A lone cysteine, the only one in its chain, sits on a helix at the site where a nanobody meets its target, a putative pre-16S rRNA nuclease from a Thermoleophilia bacterium. The binding outcomes and structures described here all come from computation, not experiment.

The target: MADDPAWSEGRVLALDFGAKRTGVAVSDPTGVVVRPLEIVPKANTSDGLRTISDLIIEHDVTHIVVGLPTGLGGDETKQTAQARSFAARLRQSVTIPVSLHDERFTSKLADYTRAVTGSVASRDSLAACHVLESWMEAQRT

The starting nanobody: DVQLVESGGGLVQPGGSLRLSCAASESGWIILRLAWYRQGPGEQRELVAVIWLSGSAKYADSVKGRFTISRDNAKNMVYLLMSNLRPEDTAVYYCNRGSGSPWGQGTQVTVSS

The predicted pose of the binder on its target:
Amino acid sequence: MADDPAWSEGRVLALDFGAKRTGVAVSDPTGVVVRPLEIVPKANTSDGLRTISDLIIEHDVTHIVVGLPTGLGGDETKQTAQARSFAARLRQSVTIPVSLHDERFTSKLADYTRAVTGSVASRDSLAACHVLESWMEAQRT
Amino acid sequence: DVQLVESGGGLVQPGGSLRLSCAASESGWIILRLAWYRQGPGEQRELVAVIWLSGSAKYADSVKGRFTISRDNAKNMVYLLMSNLRPEDTAVYYCNRGSGSPWGQGTQVTVSS
């Protein structure tokens, strides 16, 4: 059995968008570990977008994933529309790819992440770790 | 980055069992994928099993049905339960993230009558 290649296109930054607080996580270059980073306040503002651009440079990020908080069964919500609008604006601000990822598939990892990182990371950035994990899993298939 | 430490090796008779453990040396990182490899005397290192954070796992044909990889996400630990061991399973076993990550010292498993 050959070792299945993980993600091989560099570090990925995951964003769990919230209007006031956006959770942030980053991977290693191969997508086999992730860690939470400090939240970005008011990410859909000029200052917020600048902070994200600075993170891209600091961590040598090559890809961004924005989580889509859909309702049960995949229904679009107000929060979903806000995340889509943010992603569109982010795409205009950065030169690397921005992908959208449905957050419905992240639920079972929350308990583990909170138990391990609850003393050192914000809840928003733990959610971003779950987005990143789920997205990486989808890339493997 | 994250350092991984193997343990649990030893001397065992054919047909015996051992459980290997892999632990991260520091907290704060979430390990999405981890694999066990082994290297016998004079041989190339080969993949034995891989597990993802979700619990999804894959195995090399040579160990399928005898080895089980598992994880305890609350403890950030990964295990390799080796059952019905054979002399050809004798090797140094390593846990690694893959993709050029540094190798640890490994843990020796010796299966001998």
């Amino acid at each position: 059995m050959a070792d299945d290649p993980a993600w091989s296109e560099g570090r990925v930054l995951a964003l769990d968008f919230g209007a006031k607080r956006t959770g942030v996580a980053v991977s290693d270059p191969t997508g086999v570990v992730v860690r939470p980073l400090e939240i970005v306040p008011k990410a859909n503002t000029s200052d917020g977008l600048r902070t994200i651009s600075d993170l891209i440079i600091e961590h040598d990020v090559t890809h961004i994933v924005v989580g889509l908080p859909t309702g049960l069964g995949g229904d679009e919500t107000k929060q979903t529309a806000q995340a889509r609008s943010f992603a569109a604006r982010l795409r205009q601000s950065v030169t690397i790819p921005v992908s959208l990822h449905d957050e419905r598939f992240t639920s079972k990892l929350a308990d583990y992440t909170r138990a391990v990182t609850g003393s050192v990371a914000s809840r928003d950035s733990l959610a971003a770790c779950h987005v990143l994990e789920s997205w990486m899993e989808a890339q493997r298939t | 980055d994250v350092q991984l430490v193997e343990s649990g090796g030893g001397l065992v008779q054919p047909g015996g069992s051992l459980r290997l453990s892999c632990a991260a040396s520091e907290s704060g990182w979430i390990i999405l994928r981890l694999a066990w490899y082994r290297q016998g005397p004079g041989e190339q290192r080969e993949l034995v099993a891989v597990i993802w954070l979700s619990g999804s796992a894959k195995y090399a044909d040579s160990v399928k049905g005898r080895f089980t990889i598992s994880r305890d996400n609350a403890k950030n630990m990964v295990y390799l339960l080796m059952s019905n061991l054979r002399p050809e399973d004798t090797a140094v076993y390593y846990c690694n993230r893959g993709s050029g990550s540094p190798w640890g010292q490994g843990t020796q498993v010796t299966v001998s009558s």

Residues are numbered sequentially along each chain, not by an antibody scheme. The binder's CDR1 lies along the target's Val32, Val33 and Val34 and reaches that cysteine, Cys129. CDR2 meets the target's Glu133 and Arg140, while framework residues touch its N-terminus. Each round modifies the best design so far, called the reference.

## Round 1: positions 30 and 97

With p.Ile30Thr in CDR1 and p.Arg97Trp in CDR3, is binding tightened or loosened? Greatly loosened, by the look of the prediction. In the reference, Ile30 packs against the target's Val34 and Cys129, and Arg97 against its Val32 and Val33. The variant has no reliable pose, and neither substitution can be singled out.

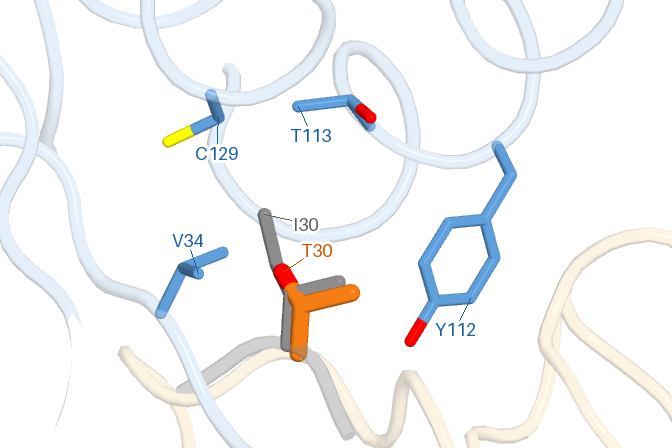
The p.Ile30Thr variant overlaid on the earlier pose near target Val34 and Cys129, with the old side chain gray, the new orange and target residues blue. Dashes in these pictures mark polar contacts in a single prediction; the text goes by what most predictions agree on, which may be fewer bonds.

## Round 2: position 32

Does p.Leu32Ala in CDR1 leave binding better or worse than the reference? Neither; predicted binding is about equal. Alanine loses leucine's contacts with the target's Val33 and Met136 but keeps the backbone hydrogen bond to its Val32. The pose shifts, and binder Arg33 trades a salt bridge with target Asp3 for one with Glu137, which may compensate. Leucine stays.

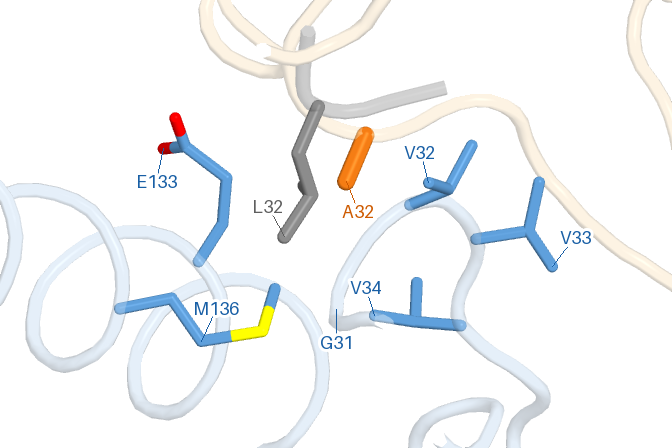
The p.Leu32Ala substitution beside target Val32, Val34, Glu133 and Met136.

## Round 3: position 29

Is the p.Trp29Phe variant worse at binding than the reference? Yes, it is predicted to be worse. This CDR1 tryptophan spans the target's Val33, Val34 and Arg35. Phenylalanine's smaller ring may cover that stretch less well, though the variant's placement is too uncertain to tell.

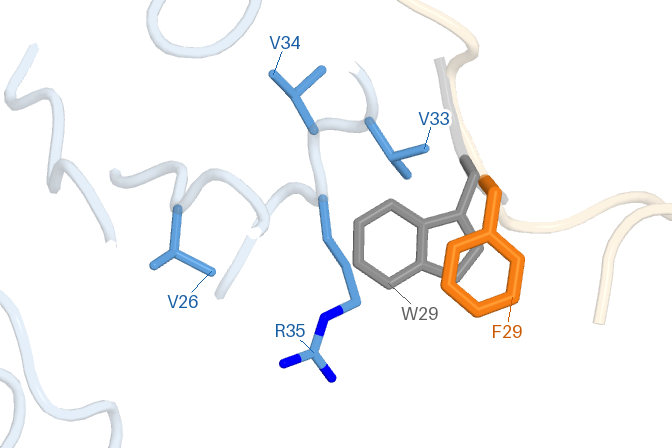
The p.Trp29Phe substitution near target Val33, Val34 and Arg35.

## Round 4: position 52

Does p.Trp52Gln in CDR2 tighten or loosen binding? Seemingly neither, in the model. Tryptophan rests on the target's Arg140, whereas glutamine only grazes its Glu133 and Glu137. Binder Arg33 leaves target Asp3 for salt bridges with Asp4 and Glu137, perhaps offsetting the lost packing. Tryptophan is retained.

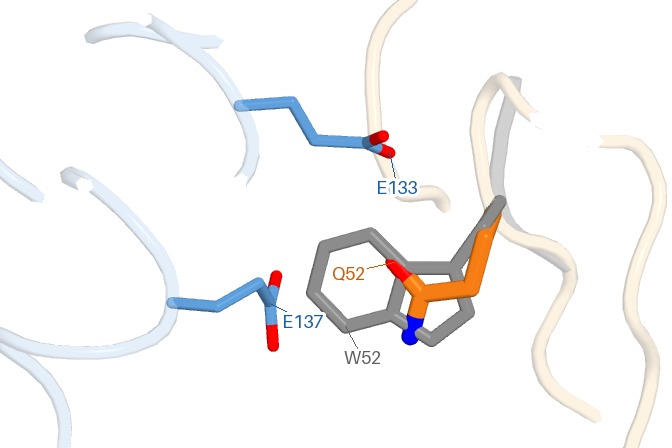
The p.Trp52Gln substitution near target Glu133 and Glu137, with the old binder overlaid on the new pose.

## Round 5: position 30

Tell me, does p.Ile30Asn leave binding better or worse? Far worse, as computed. Isoleucine offers a hydrocarbon surface to the target's Val34 and Cys129 while its backbone hydrogen-bonds to Val34. No dependable pose emerges with asparagine, which suggests that a polar amide suits this nonpolar patch poorly.

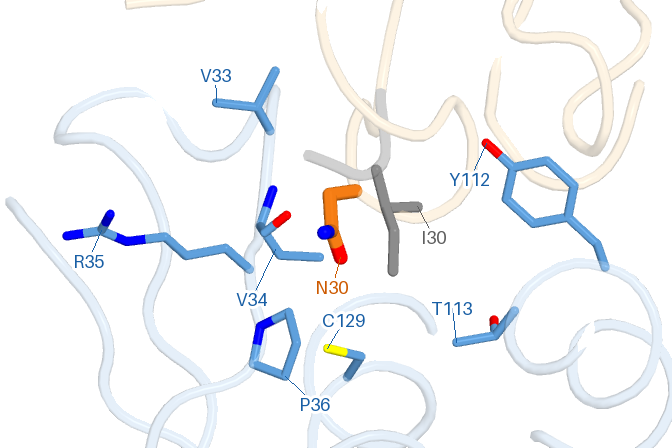
The p.Ile30Asn variant overlaid on the earlier pose near target Val34, Tyr112 and Cys129.

## Round 6: position 53

Is the p.Leu53Ser variant a worse binder than the reference? No, it is predicted to be far better. This CDR2 leucine touches the target's Leu109 and Glu133 but offers the carboxylate no polar partner. Serine hydrogen-bonds to Glu133, apparently a more valuable interaction than the packing it gives up. The variant becomes the reference.

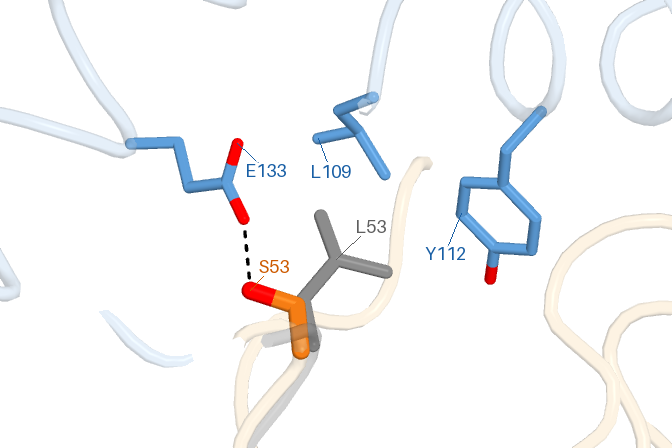
The p.Leu53Ser substitution beside target Leu109, Tyr112 and Glu133.

## Round 7: position 28

With p.Gly28Ile in CDR1, is binding tightened or loosened? Sharply loosened, the prediction suggests. Glycine just brushes the target's Val34, Arg35 and Pro36, and the variant cannot be placed with confidence. A branched side chain may crowd the target or prevent a loop shape that glycine allows.

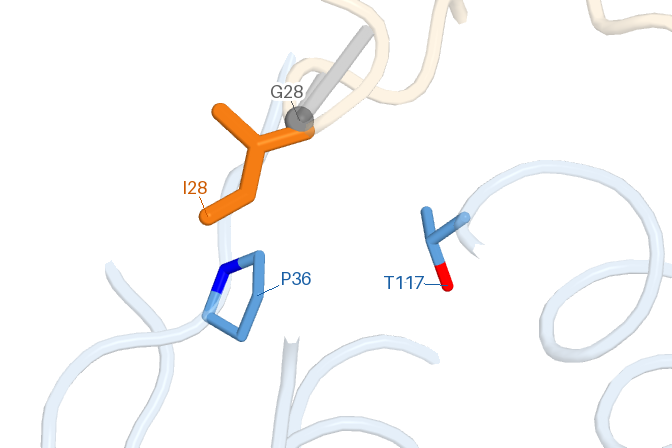
The p.Gly28Ile substitution near target Pro36 and Thr117.

## Round 8: position 58

Does p.Lys58Leu in CDR2 make for better or worse binding? Much worse, in the model. Lysine skims the target's Met1, and leucine skims its Ala2, so the contacts hardly explain the drop. Possibly a purely nonpolar side chain is ill suited near the target's acidic Asp3 and Asp4.

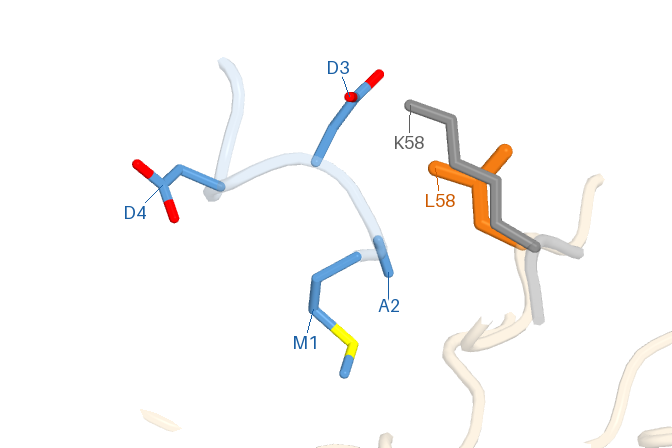
The p.Lys58Leu substitution beside target Met1, Ala2, Asp3 and Asp4.

## Round 9: position 50

Does the p.Val50Trp variant bind worse than the reference? Yes, its computed binding is worse. This CDR2 valine packs on the target's Met1, while tryptophan reaches its Arg140 instead. Binder Asn76 gains target Ala115, but binder Asn73 loses Tyr112. The large ring may disturb the fit more than it adds.

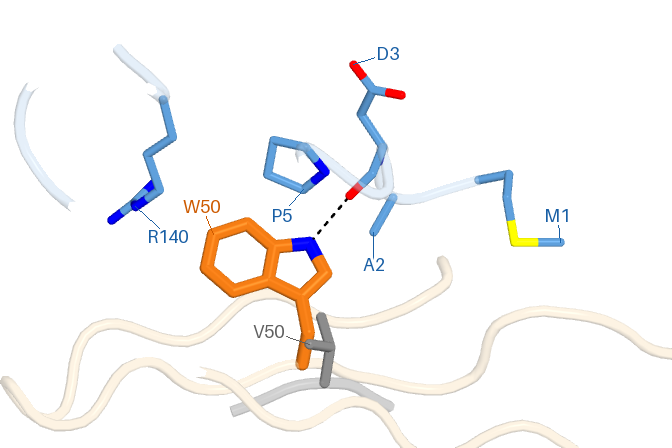
The p.Val50Trp substitution near target Met1, Pro5 and Arg140.

## Round 10: positions 58 and 101

Do p.Lys58Asn in CDR2 and p.Ser101Gly in CDR3 tighten or loosen binding? They appear to tighten it, as modelled. Asparagine settles against the target's Met1, which lysine only skimmed, while position 101 makes no lasting contact either way. Binder Trp29 gains target Asp28 and binder Leu47 gains Asp3, though binder Leu32 loses Met136. Neither substitution can take sole credit, and both enter the reference.

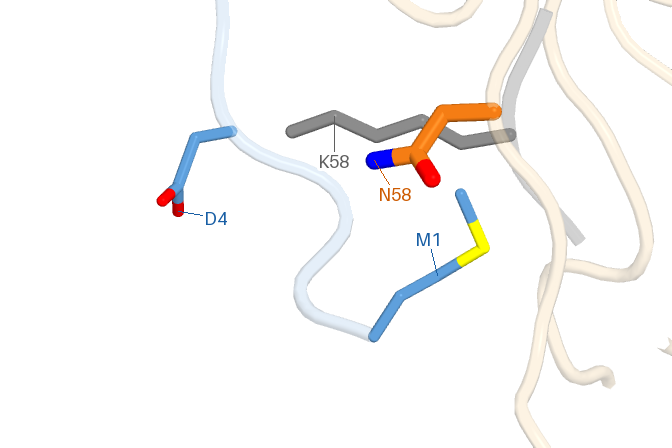
The p.Lys58Asn substitution beside target Met1 and Asp4.

## Round 11: positions 31 and 32

Do p.Ile31Leu and p.Leu32Met in CDR1 leave binding better or worse? Far worse, according to the prediction. Ile31 lies on the target's Val33, and Leu32 on its Val32, Val34 and Glu133. Both replacements are hydrophobic, yet no trustworthy pose results. Shape may matter here, but the two effects cannot be separated.

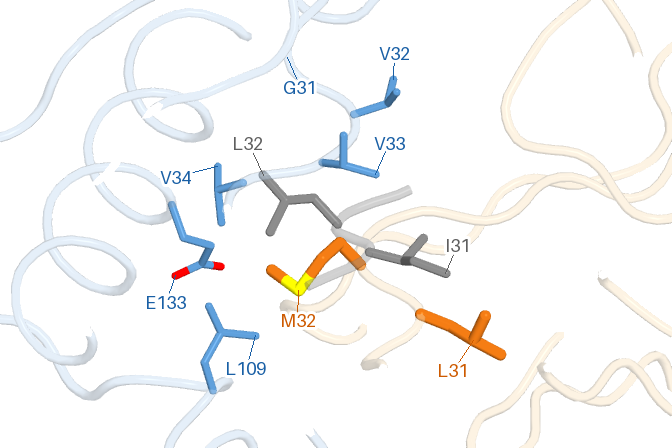
The variant with p.Ile31Leu and p.Leu32Met overlaid on the earlier pose near target Val32, Val33, Val34 and Glu133.

## Round 12: position 52

Is the p.Trp52Thr variant worse at binding? Yes, it is expected to be much worse. Tryptophan now packs on the target's Ala6 and Arg140, whereas threonine scarcely reaches its Glu137. The pose moves, binder Ile30 loses target Tyr112, and binder Arg33 loses its backbone hydrogen bond to Val32 and swaps salt-bridge partners. Since glutamine was tolerated in an earlier reference, the trouble may be threonine's short, branched shape more than the missing ring.

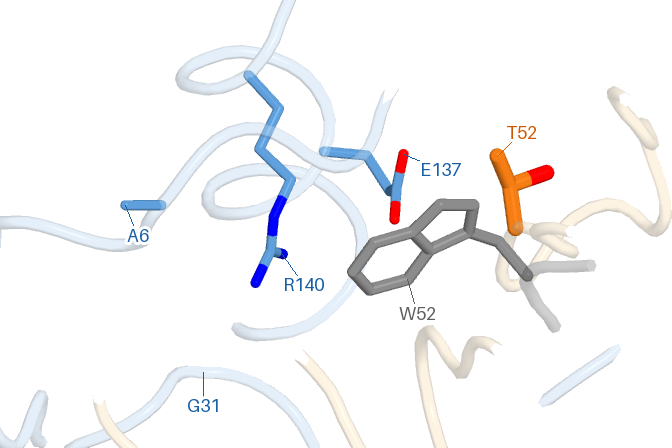
The p.Trp52Thr substitution near target Ala6, Glu137 and Arg140.

## Round 13: position 53

With p.Ser53Arg, is binding tightened or loosened? Tightened, going by the prediction. Serine's hydrogen bond to the target's Glu133 gives way to a salt bridge, and the long arginine side chain also packs on its Tyr112. Binder Arg97 gains a salt bridge with target Asp28 as binder Trp29 loses that contact. Like serine, arginine seems to benefit from giving Glu133 a polar partner, and it joins the reference.

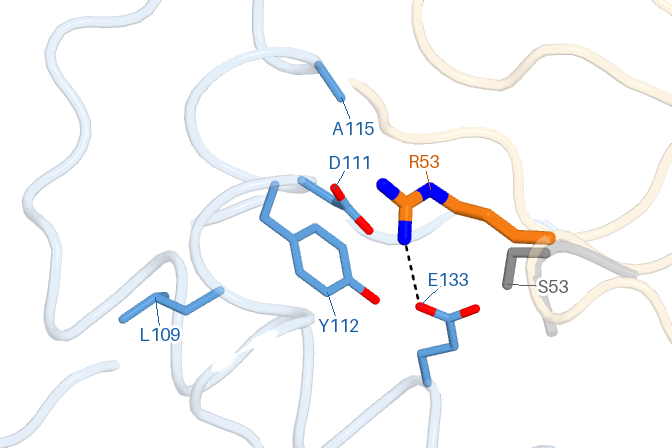
The p.Ser53Arg substitution beside target Tyr112 and Glu133.

## Round 14: position 33

Does p.Arg33His in CDR1 leave binding better or worse? Far worse, in the computed comparison. Arginine makes a salt bridge with the target's Asp3 and a backbone hydrogen bond with its Val32. Histidine, shorter and mostly uncharged, makes neither and simply rests on target Pro5 and Val32. The pose shifts, taking binder Leu47 and Val50 off target Met1, and new packing on Met136 apparently cannot compensate.

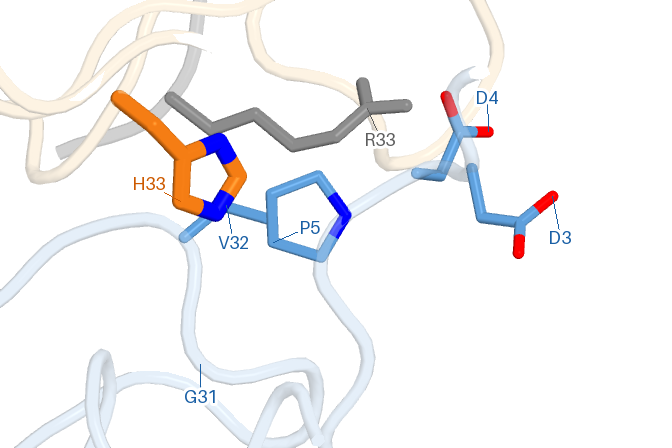
The p.Arg33His substitution near target Asp3, Pro5 and Val32.

## Round 15: positions 30 and 99

Is the variant with p.Ile30Ser in CDR1 and p.Ser99Asn in CDR3 worse at binding? Yes, it is predicted to be far worse. Serine at 30 keeps the backbone bond to the target's Val34 but loses isoleucine's packing on Val116 and Cys129. Asparagine at 99 hydrogen-bonds to target Asp28 in place of Thr30. Binder Arg33 and Tyr37 both lose target Asp3. The result fits the earlier polar replacements of Ile30, although either substitution could contribute.

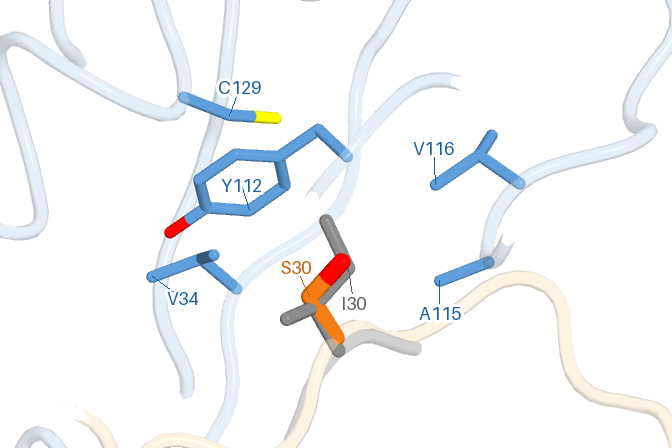
The p.Ile30Ser substitution near target Val34, Tyr112, Val116 and Cys129.

## The final design

The best design comes from round 13 and carries p.Leu53Arg, p.Lys58Asn and p.Ser101Gly relative to the start. It is predicted to bind far better than the starting nanobody, with a confidently modelled interface.

Its sequence: DVQLVESGGGLVQPGGSLRLSCAASESGWIILRLAWYRQGPGEQRELVAVIWRSGSANYADSVKGRFTISRDNAKNMVYLLMSNLRPEDTAVYYCNRGSGGPWGQGTQVTVSS

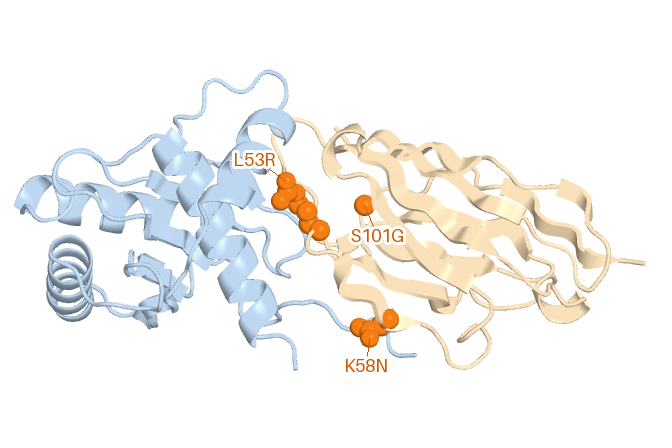
The final complex, with the target pale blue, the binder pale orange and side chains that differ from the start as orange spheres.

What does this target want from a binder? The predictions favor a CDR1 whose backbone pairs with the target's Val32 and Val34, with a broad aromatic ring at binder position 29 and isoleucine at 30 against target Val34, Tyr112, Val116 and Cys129. Around that core they favor partners for the target's acids: Arg33 and Tyr37 for Asp3, Arg97 for Asp28 and, most clearly, a hydrogen-bond donor at 53 for Glu133, with arginine the best tried.

They also favor keeping glycine at binder position 28, a compact valine at 50 and a polar residue at 58. Alanine at 32 and glutamine at 52 look tolerable but bring no gain. They weigh against polar side chains at 30, histidine at 33, threonine at 52, leucine at 53 or 58, added bulk at 28 or 50, and the combination of leucine at 31 with methionine at 32.